Changing a minibinder against UPF0102 protein SAMN05216586_10440

The target is UPF0102 protein SAMN05216586_10440 from Pseudomonadaceae.

Target sequence: MPHPTSRQQLGNLAERMAEQIMCNAGLSCLARNYRCRQGELDLVMRDGDTVVFVEVRYRQQSHWGSAAESVNRAKQHRLIHTAQHYLLNTPRLANQPCRFDVIAAEGDPSNPKSYHWIREAFTC

Starting binder, the first template: MTREELTKAVFREIAKQLPLDISPEDAERYAEMGYEKFSEFIKEAEEAGGDGINDESNFYVMLFWLRNYILRVRKMLRRAAQ

Predicted starting complex, target first:
Amino acid sequence: MPHPTSRQQLGNLAERMAEQIMCNAGLSCLARNYRCRQGELDLVMRDGDTVVFVEVRYRQQSHWGSAAESVNRAKQHRLIHTAQHYLLNTPRLANQPCRFDVIAAEGDPSNPKSYHWIREAFTC
Amino acid sequence: MTREELTKAVFREIAKQLPLDISPEDAERYAEMGYEKFSEFIKEAEEAGGDGINDESNFYVMLFWLRNYILRVRKMLRRAAQ
């Protein structure tokens, strides 16, 4: 695997690592990089009957905060919009509970210990 | 029409767009139980900007809230019936 050399490449690696971490915990992937006009979802995972919308955040280093900081309201709005768009286009999941998780990574994105999984990072 | 009556009517109309197979009787029940919270949500959505509930993004967020609300109420009613 080539070494990531840009912020975009590091973010892509973090998304792949986050997916692997969640799969190792027993979840399965339903979608990657789902988009609509107003936003995108990094990962959509399944945890039993629950649909999990995942935001993956990566920072090489932060001087006043961590990647685990709460998702601001504007970003929450875009994530919720895109999640509803996904659910409307995926009728088989219409009756399933859902939640929003954050996978926060700092430092070396290739190291699983750099990742922190925040379940139900915000509610609606 | 009163604000309450309008809020309940909007609730029922939006609920029709969800693929949750909601009977008209259940839609009315859910609106009666939830209109105060729904009214608070609409107010917050309008204050967040855009064209209030006419803005597409606010509409989708409203659908999401309503979906989750209805699912929670269904679960509560099923547990109470056991």
């Amino acid at each position: 695997m080539p070494h990531p050399t840009s912020r975009q490449q590091l973010g892509n690696l973090a998304e792949r690592m986050a997916e692997q971490i969640m799969c190792n915990a027993g979840l399965s992937c339903l979608a990657r990089n789902y988009r609509c006009r107003q936003g995108e979802l990094d990962l959509v995972m399944r945890d039993g009957d629950t649909v999990v919308f995942v935001e993956v955040r990566y920072r090489q280093q932060s001087h006043w905060g961590s990647a685990a900081e709460s998702v601001n309201r504007a970003k929450q709005h875009r994530l919720i919009h895109t999640a509803q768009h996904y659910l409307l286009n995926t009728p088989r999941l219409a009756n399933q509970p859902c939640r929003f998780d954050v996978i926060a990574a700092e430092g070396d994105p290739s190291n699983p210990k750099s990742y922190h999984w925040i379940r139900e990072a915000f509610t609606c | 029409m009163t604000r309450e009556e309008l809020t309940k009517a909007v609730f029922r109309e939006i609920a029709k767009q969800l693929p949750l197979d909601i009977s008209p009787e259940d839609a009315e029940r859910y609106a009666e139980m939830g209109y105060e919270k729904f009214s608070e949500f609409i107010k917050e959505a309008e204050e967040a900007g855009g064209d209030g509930i006419n803005d597409e993004s606010n509409f989708y967020v409203m659908l999401f809230w309503l979906r989750n609300y209805i699912l929670r109420v269904r679960k509560m009613l099923r547990r109470a019936a056991q």

No experiment stands behind the structures or binding outcomes here; both are computed predictions.

Round 1. Changing the binder by Y60D, V61H, F64M and L71Q makes it bind the target far worse in the prediction. All four sit on helix 3. In the template, Y60 lies against target H81, Q84, H85 and L88, V61 meets target H77, I80 and H81, and L71 rests on target N95. Binder F64 fills a largely nonpolar patch of target I80, Q84, L87, C98, F100 and C124. The variant cannot be placed reliably, plausibly because it loses two large rings and turns a packing face polar.

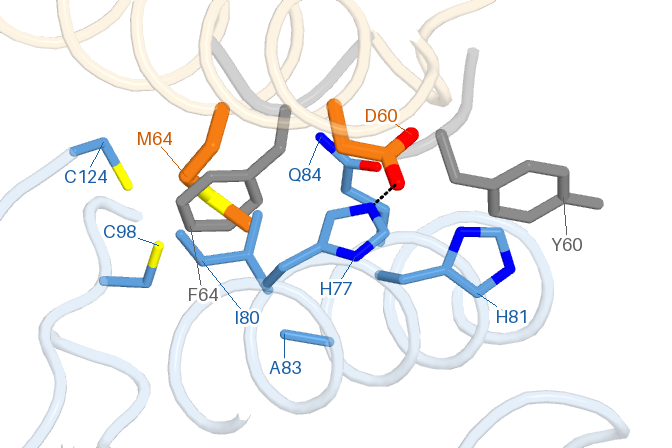
Binder changes F64M and Y60D, with old side chains in gray, new ones in orange, and target residues including I80, H81, Q84 and C98 in blue. Only one of the repeated predictions is pictured each time, with dashes for its possible hydrogen bonds; the text counts only contacts that most of the models share.

Round 2. V61S, L63P, F64I and L71S greatly weaken predicted binding, and no dependable complex emerges. Binder L63 normally leans on target Q84 from within helix 3. Proline lacks the backbone NH that a helix uses for hydrogen bonding, so it may distort this stretch. The serines and isoleucine also offer less nonpolar surface than the residues they replace.

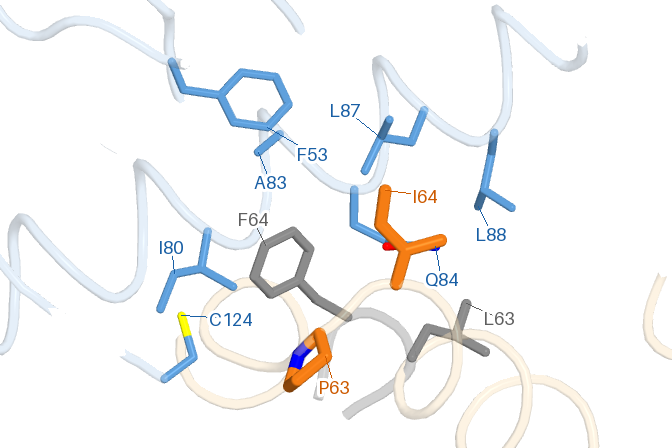
F64I and L63P overlaid on the template's pose, near target I80, A83, Q84 and L87.

Round 3. For the Q17G, L63V, F64H and R67E variant, predicted affinity declines sharply. Binder Q17, on helix 1, only grazes target L88. Binder R67, on helix 3, lies along target L87 and hydrogen bonds to the target backbone at L93, A94 and Q96. Arginine suits exposed backbone carbonyls because it carries several donors, whereas charged glutamate has none. That may help explain why the variant finds no clear binding position, though the packing at 63 and 64 changes too.

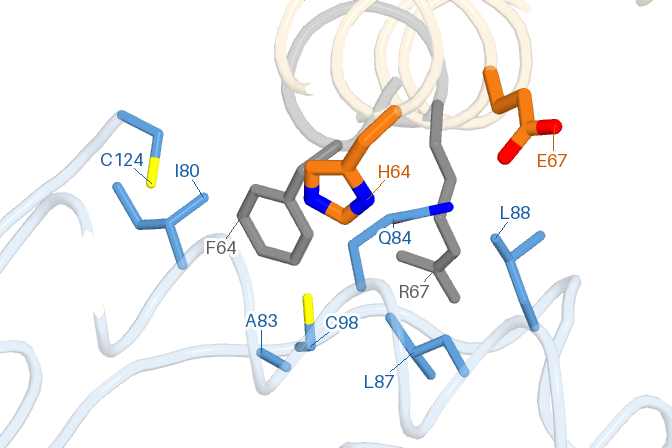
F64H and R67E on the template's pose, with target I80, Q84, L87 and C98.

Round 4. With Y60R, V61S, F64H and R74E, the binder is predicted to grip the target worse. It adopts a different pose, in which none of the four new residues keeps a consistent contact. The packing at 60, 61 and 64 is gone, as is the hydrogen bond from binder R74 to target N95. Polar and charged side chains seem a poor match for the original site.

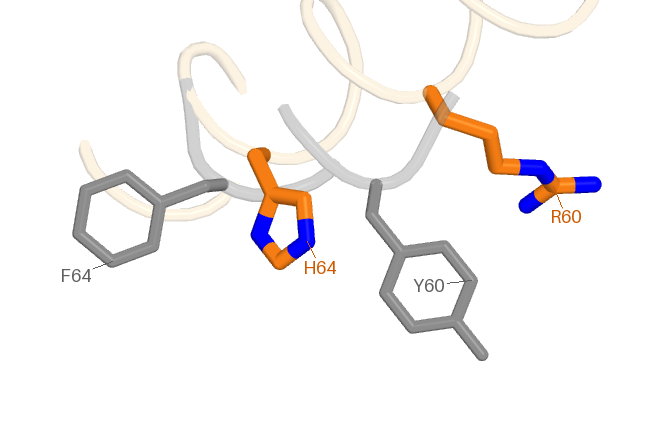
F64H and Y60R, with the old binder superimposed on the new pose.

Round 5. S57H and R67L leave the modelled hold on the target much looser than the template's, with no trustworthy pose. Binder S57, on helix 3, hydrogen bonds to target H77 and sits against target H81, where a histidine may be crowded. Leucine at 67 could in principle still touch target L87, but its side chain cannot hydrogen bond to the nearby backbone.

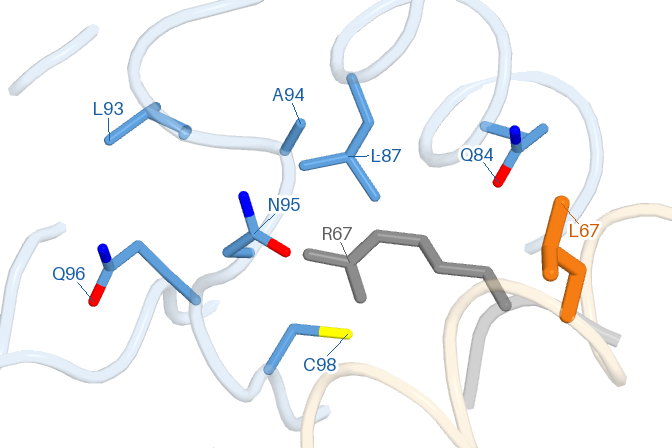
R67L placed on the template's pose, beside target L87, L93, A94 and Q96.

Round 6. E56L and R67Y make the binder a far worse predicted partner for the target, and its placement becomes uncertain. Binder E56 merely brushes target Q38 and H81, so position 67 is the likelier cause. The single hydroxyl on a rigid tyrosine ring is a poor substitute for arginine's flexible reach and multiple donors.

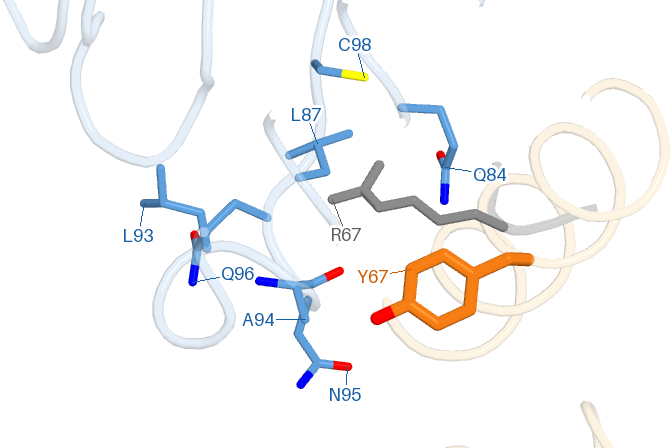
R67Y overlaid on the template's pose, with target L87 and the stretch from L93 to Q96.

Round 7. P19H and R67I strongly weaken computed binding, leaving no convincing bound arrangement. Binder P19, in the loop after helix 1, rests on target A94, whose backbone R67 also engages. Both changes therefore disturb the same edge of the site, and a short, nonpolar isoleucine cannot take over the hydrogen bonds.

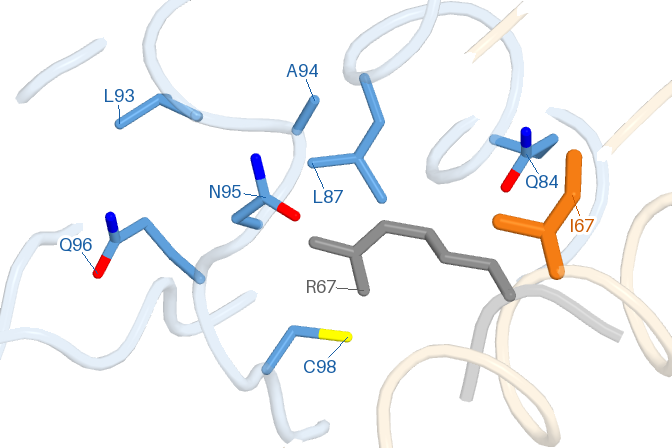
R67I in the template's pose, near target L87, A94, N95 and Q96.

Round 8. For the L20F, E56T, R67H and L71Q variant, expected affinity falls steeply. In the template, binder loop residue L20 covers target A94 and N95, and binder L71 also meets N95. Histidine at 67 can donate a hydrogen bond but is probably too short to stand in for arginine. With several contacts altered and no reliable pose, the blame cannot be divided.

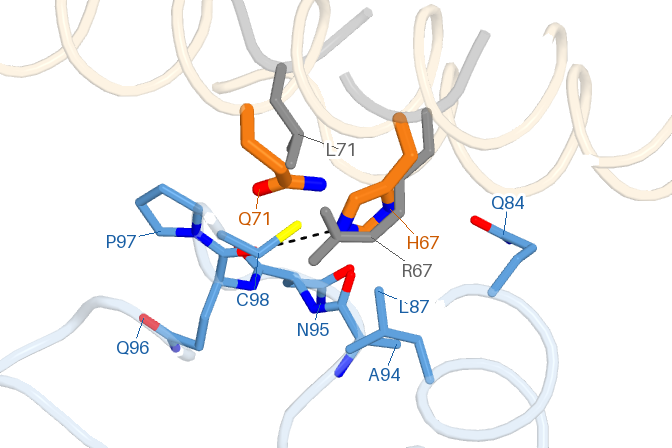
R67H and L71Q beside target L87, A94, N95, Q96 and P97.

Round 9. With L18F, L20S, S57V and R67F, the modelled grip is far worse and the docking is unresolved. Binder L18 makes only glancing contact with target Q84. The other changes shrink the side chain facing target A94 and N95, remove the hydroxyl that bonds to target H77, and put a ring without donors at 67. Losing hydrogen bonds at both ends of the site is a reasonable explanation.

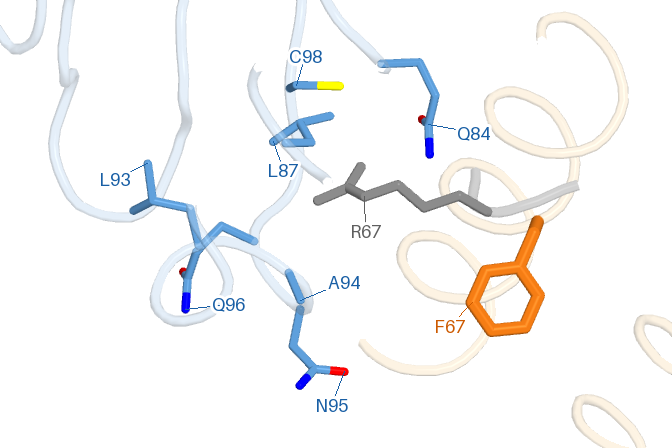
R67F superimposed on the template's pose, among target Q84, L87, A94 and Q96.

Round 10. L20N, Y60S, L63T and N68Y leave the predicted hold much looser, without a credible pose. Binder F64 and R67 are both intact here, so they appear insufficient by themselves. Serine and threonine probably cover much less of the target helix around Q84 than Y60 and L63 do. Position 20 also turns polar, and tyrosine adds bulk where N68 only skims target C98.

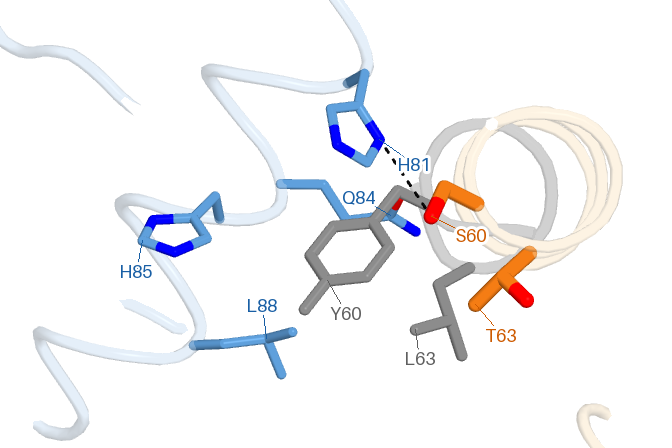
Y60S and L63T with target H81, Q84, H85 and L88.

Round 11. L20M and R67I make the design bind far worse in the model, again with no settled position on the target. Methionine keeps position 20 hydrophobic and similar in size, which points toward the lost arginine, although R67I is not tested alone. The starting design is still the template.

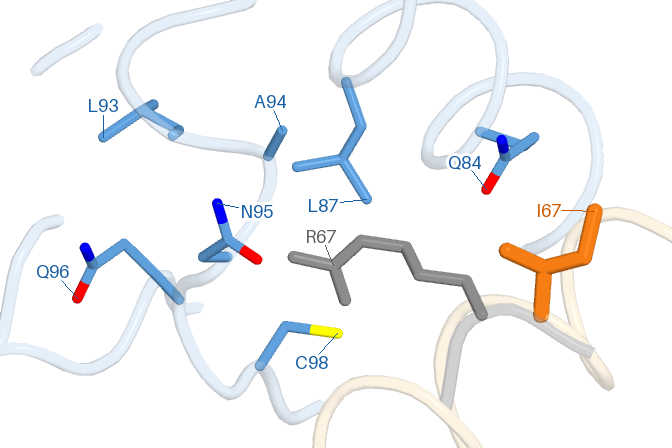
R67I laid over the template's pose, next to target L87, L93, A94 and N95.

Round 12. P19G and A80R greatly strengthen predicted binding. Binder P19's contact with target A94 disappears, and neither G19 nor R80, near the end of helix 3, touches the target consistently. The gain appears on helix 2, where binder F41 now meets target R73, Q76 and H77. Meanwhile binder L20 leaves target N95, and R67 loses its contacts with target L87 and the L93 backbone. A more flexible loop may let the binder settle differently, but the contacts do not show which change is responsible. Both carry forward into the new template.

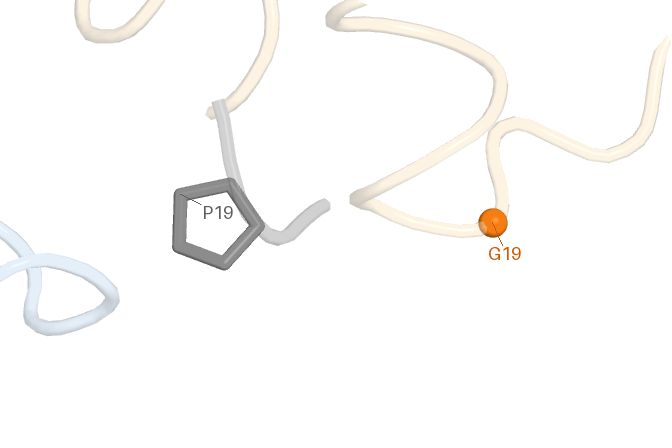
P19G, with the old binder superimposed on the new pose.

Round 13. For the F41Q and E44N variant, computed affinity declines sharply. In the template, binder F41 lies against target R73, Q76, H77 and I80, whereas Q41 only brushes target R73, T123 and C124. Binder N44 still touches target R73 but, being neutral, loses the salt bridge that E44 makes. This part of the target seems to favor an aromatic ring with an acid nearby, though their separate contributions are unknown.

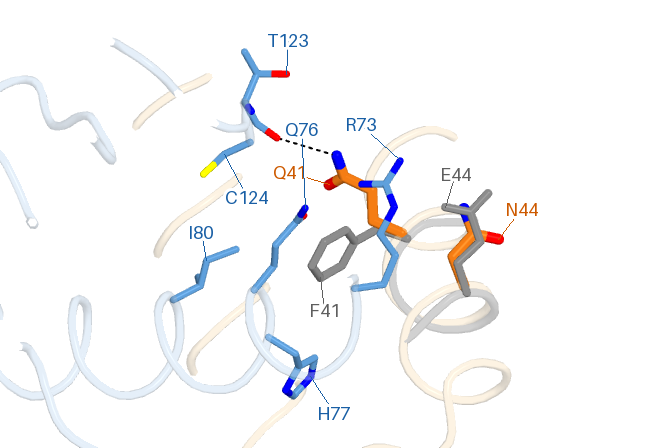
F41Q and E44N with target R73, Q76, H77, I80, T123 and C124.

Round 14. With I42L, E44W, V61L and L63Y, the binder is expected to grip far worse, and it has no well-defined pose. Binder I42 hardly reaches target H77, so that swap looks mild. Tryptophan removes the charge paired with target R73, while the larger residues at 61 and 63 may crowd the target helix from H77 to Q84. Extra hydrophobic bulk is unlikely to help unless there is room for it.

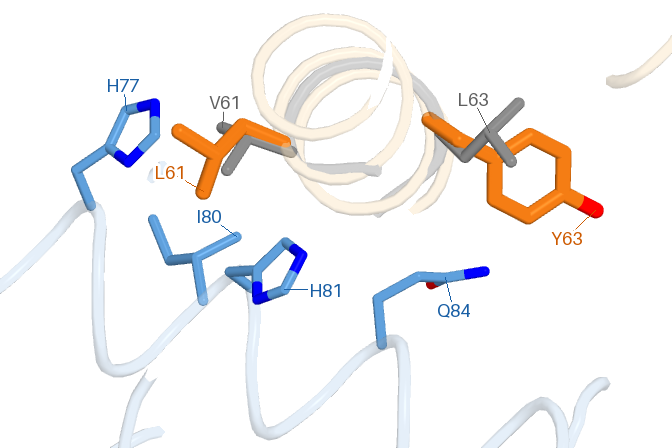
V61L and L63Y on the template's pose, with target H77, I80, H81 and Q84.

Round 15. A45D, E47D, S57G and Y69F leave the computed hold much looser, with no reliable placement. Binder E47 and Y69 have no lasting target contact in the template. Binder A45 tucks against target R73 and H77, and despite the nearby positive charge, aspartate may be too large or too costly to bury there. Glycine at 57 removes the side chain touching target H81 and may destabilize helix 3.

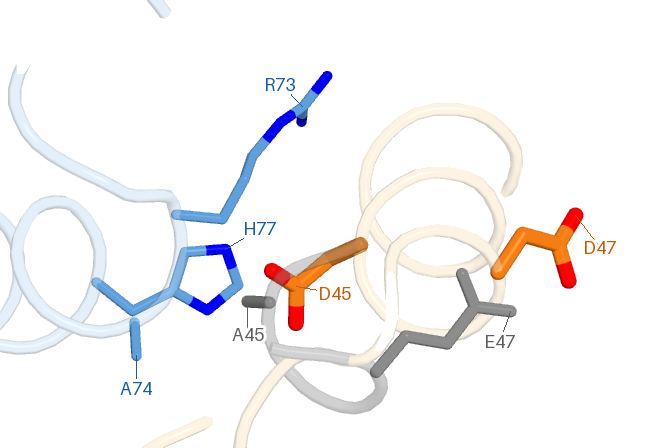
A45D and E47D near target R73, A74 and H77.

Round 16. I14R, M62L, W65F and N68E make the binder bind better in the prediction. On helix 1, I14 has no regular target contact, while the longer R14 hydrogen bonds to target N95. Position 62 stays out of steady contact, F65 rests on target C124 as W65 does, and E68 only grazes target C98. Elsewhere, binder R67 regains target L87 and the L93 backbone, L71 meets target N95, and F64 gives up target F53 and A83. Better engagement around target N95 may explain the gain, but no single change can be credited. All four are kept.

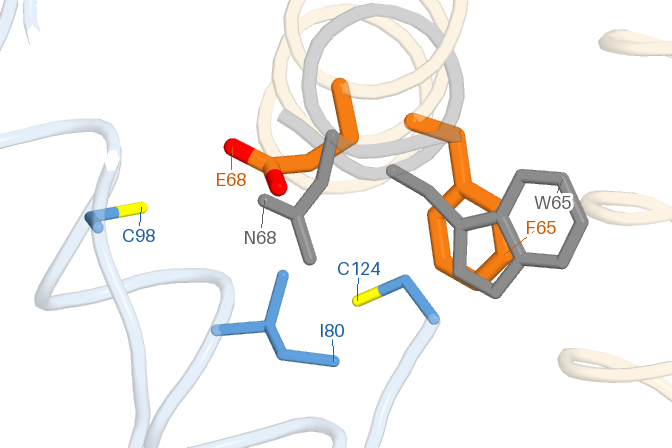
W65F and N68E beside target I80, C98 and C124.

The best design overall is the round 16 variant, which carries I14R, P19G, M62L, W65F, N68E and A80R. It is predicted to bind far better than the start, with a confidently modelled interface.

Final sequence: MTREELTKAVFRERAKQLGLDISPEDAERYAEMGYEKFSEFIKEAEEAGGDGINDESNFYVLLFFLREYILRVRKMLRRRAQ

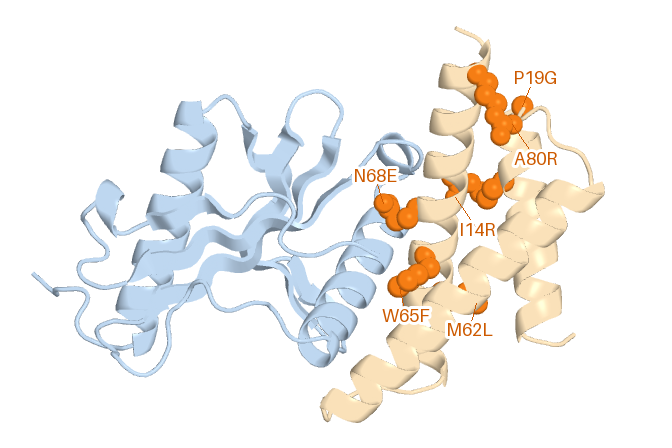
The whole final complex, with the target in pale blue, the binder in pale orange, and side chains that differ from the start as orange spheres.

For this target, the predictions favor a binder whose helix 3 presents aromatic rings at 60 and 64 and moderate aliphatic side chains at 61 and 63. Together these cover the target helix from H77 to L88 and the patch around target C98, F100 and C124. Hydrogen bonds flank that core: binder N58 reaches target H77, R67 engages the target backbone at L93, A94 and Q96, and R14 and R74 engage target N95. On helix 2, the favored arrangement is an aromatic at 41, an acid at 44 facing target R73, and a small residue at 45. G19 and R80 are best kept as a pair, even though their predicted benefit looks indirect.

The predictions disfavor replacing binder R67, removing the rings at 41, 60 or 64, adding bulk at 45, 61 or 63, and putting proline or glycine into the contact stretch of helix 3. Each of these warnings comes from changes made in groups, so it is firmer for the combination than for any one residue.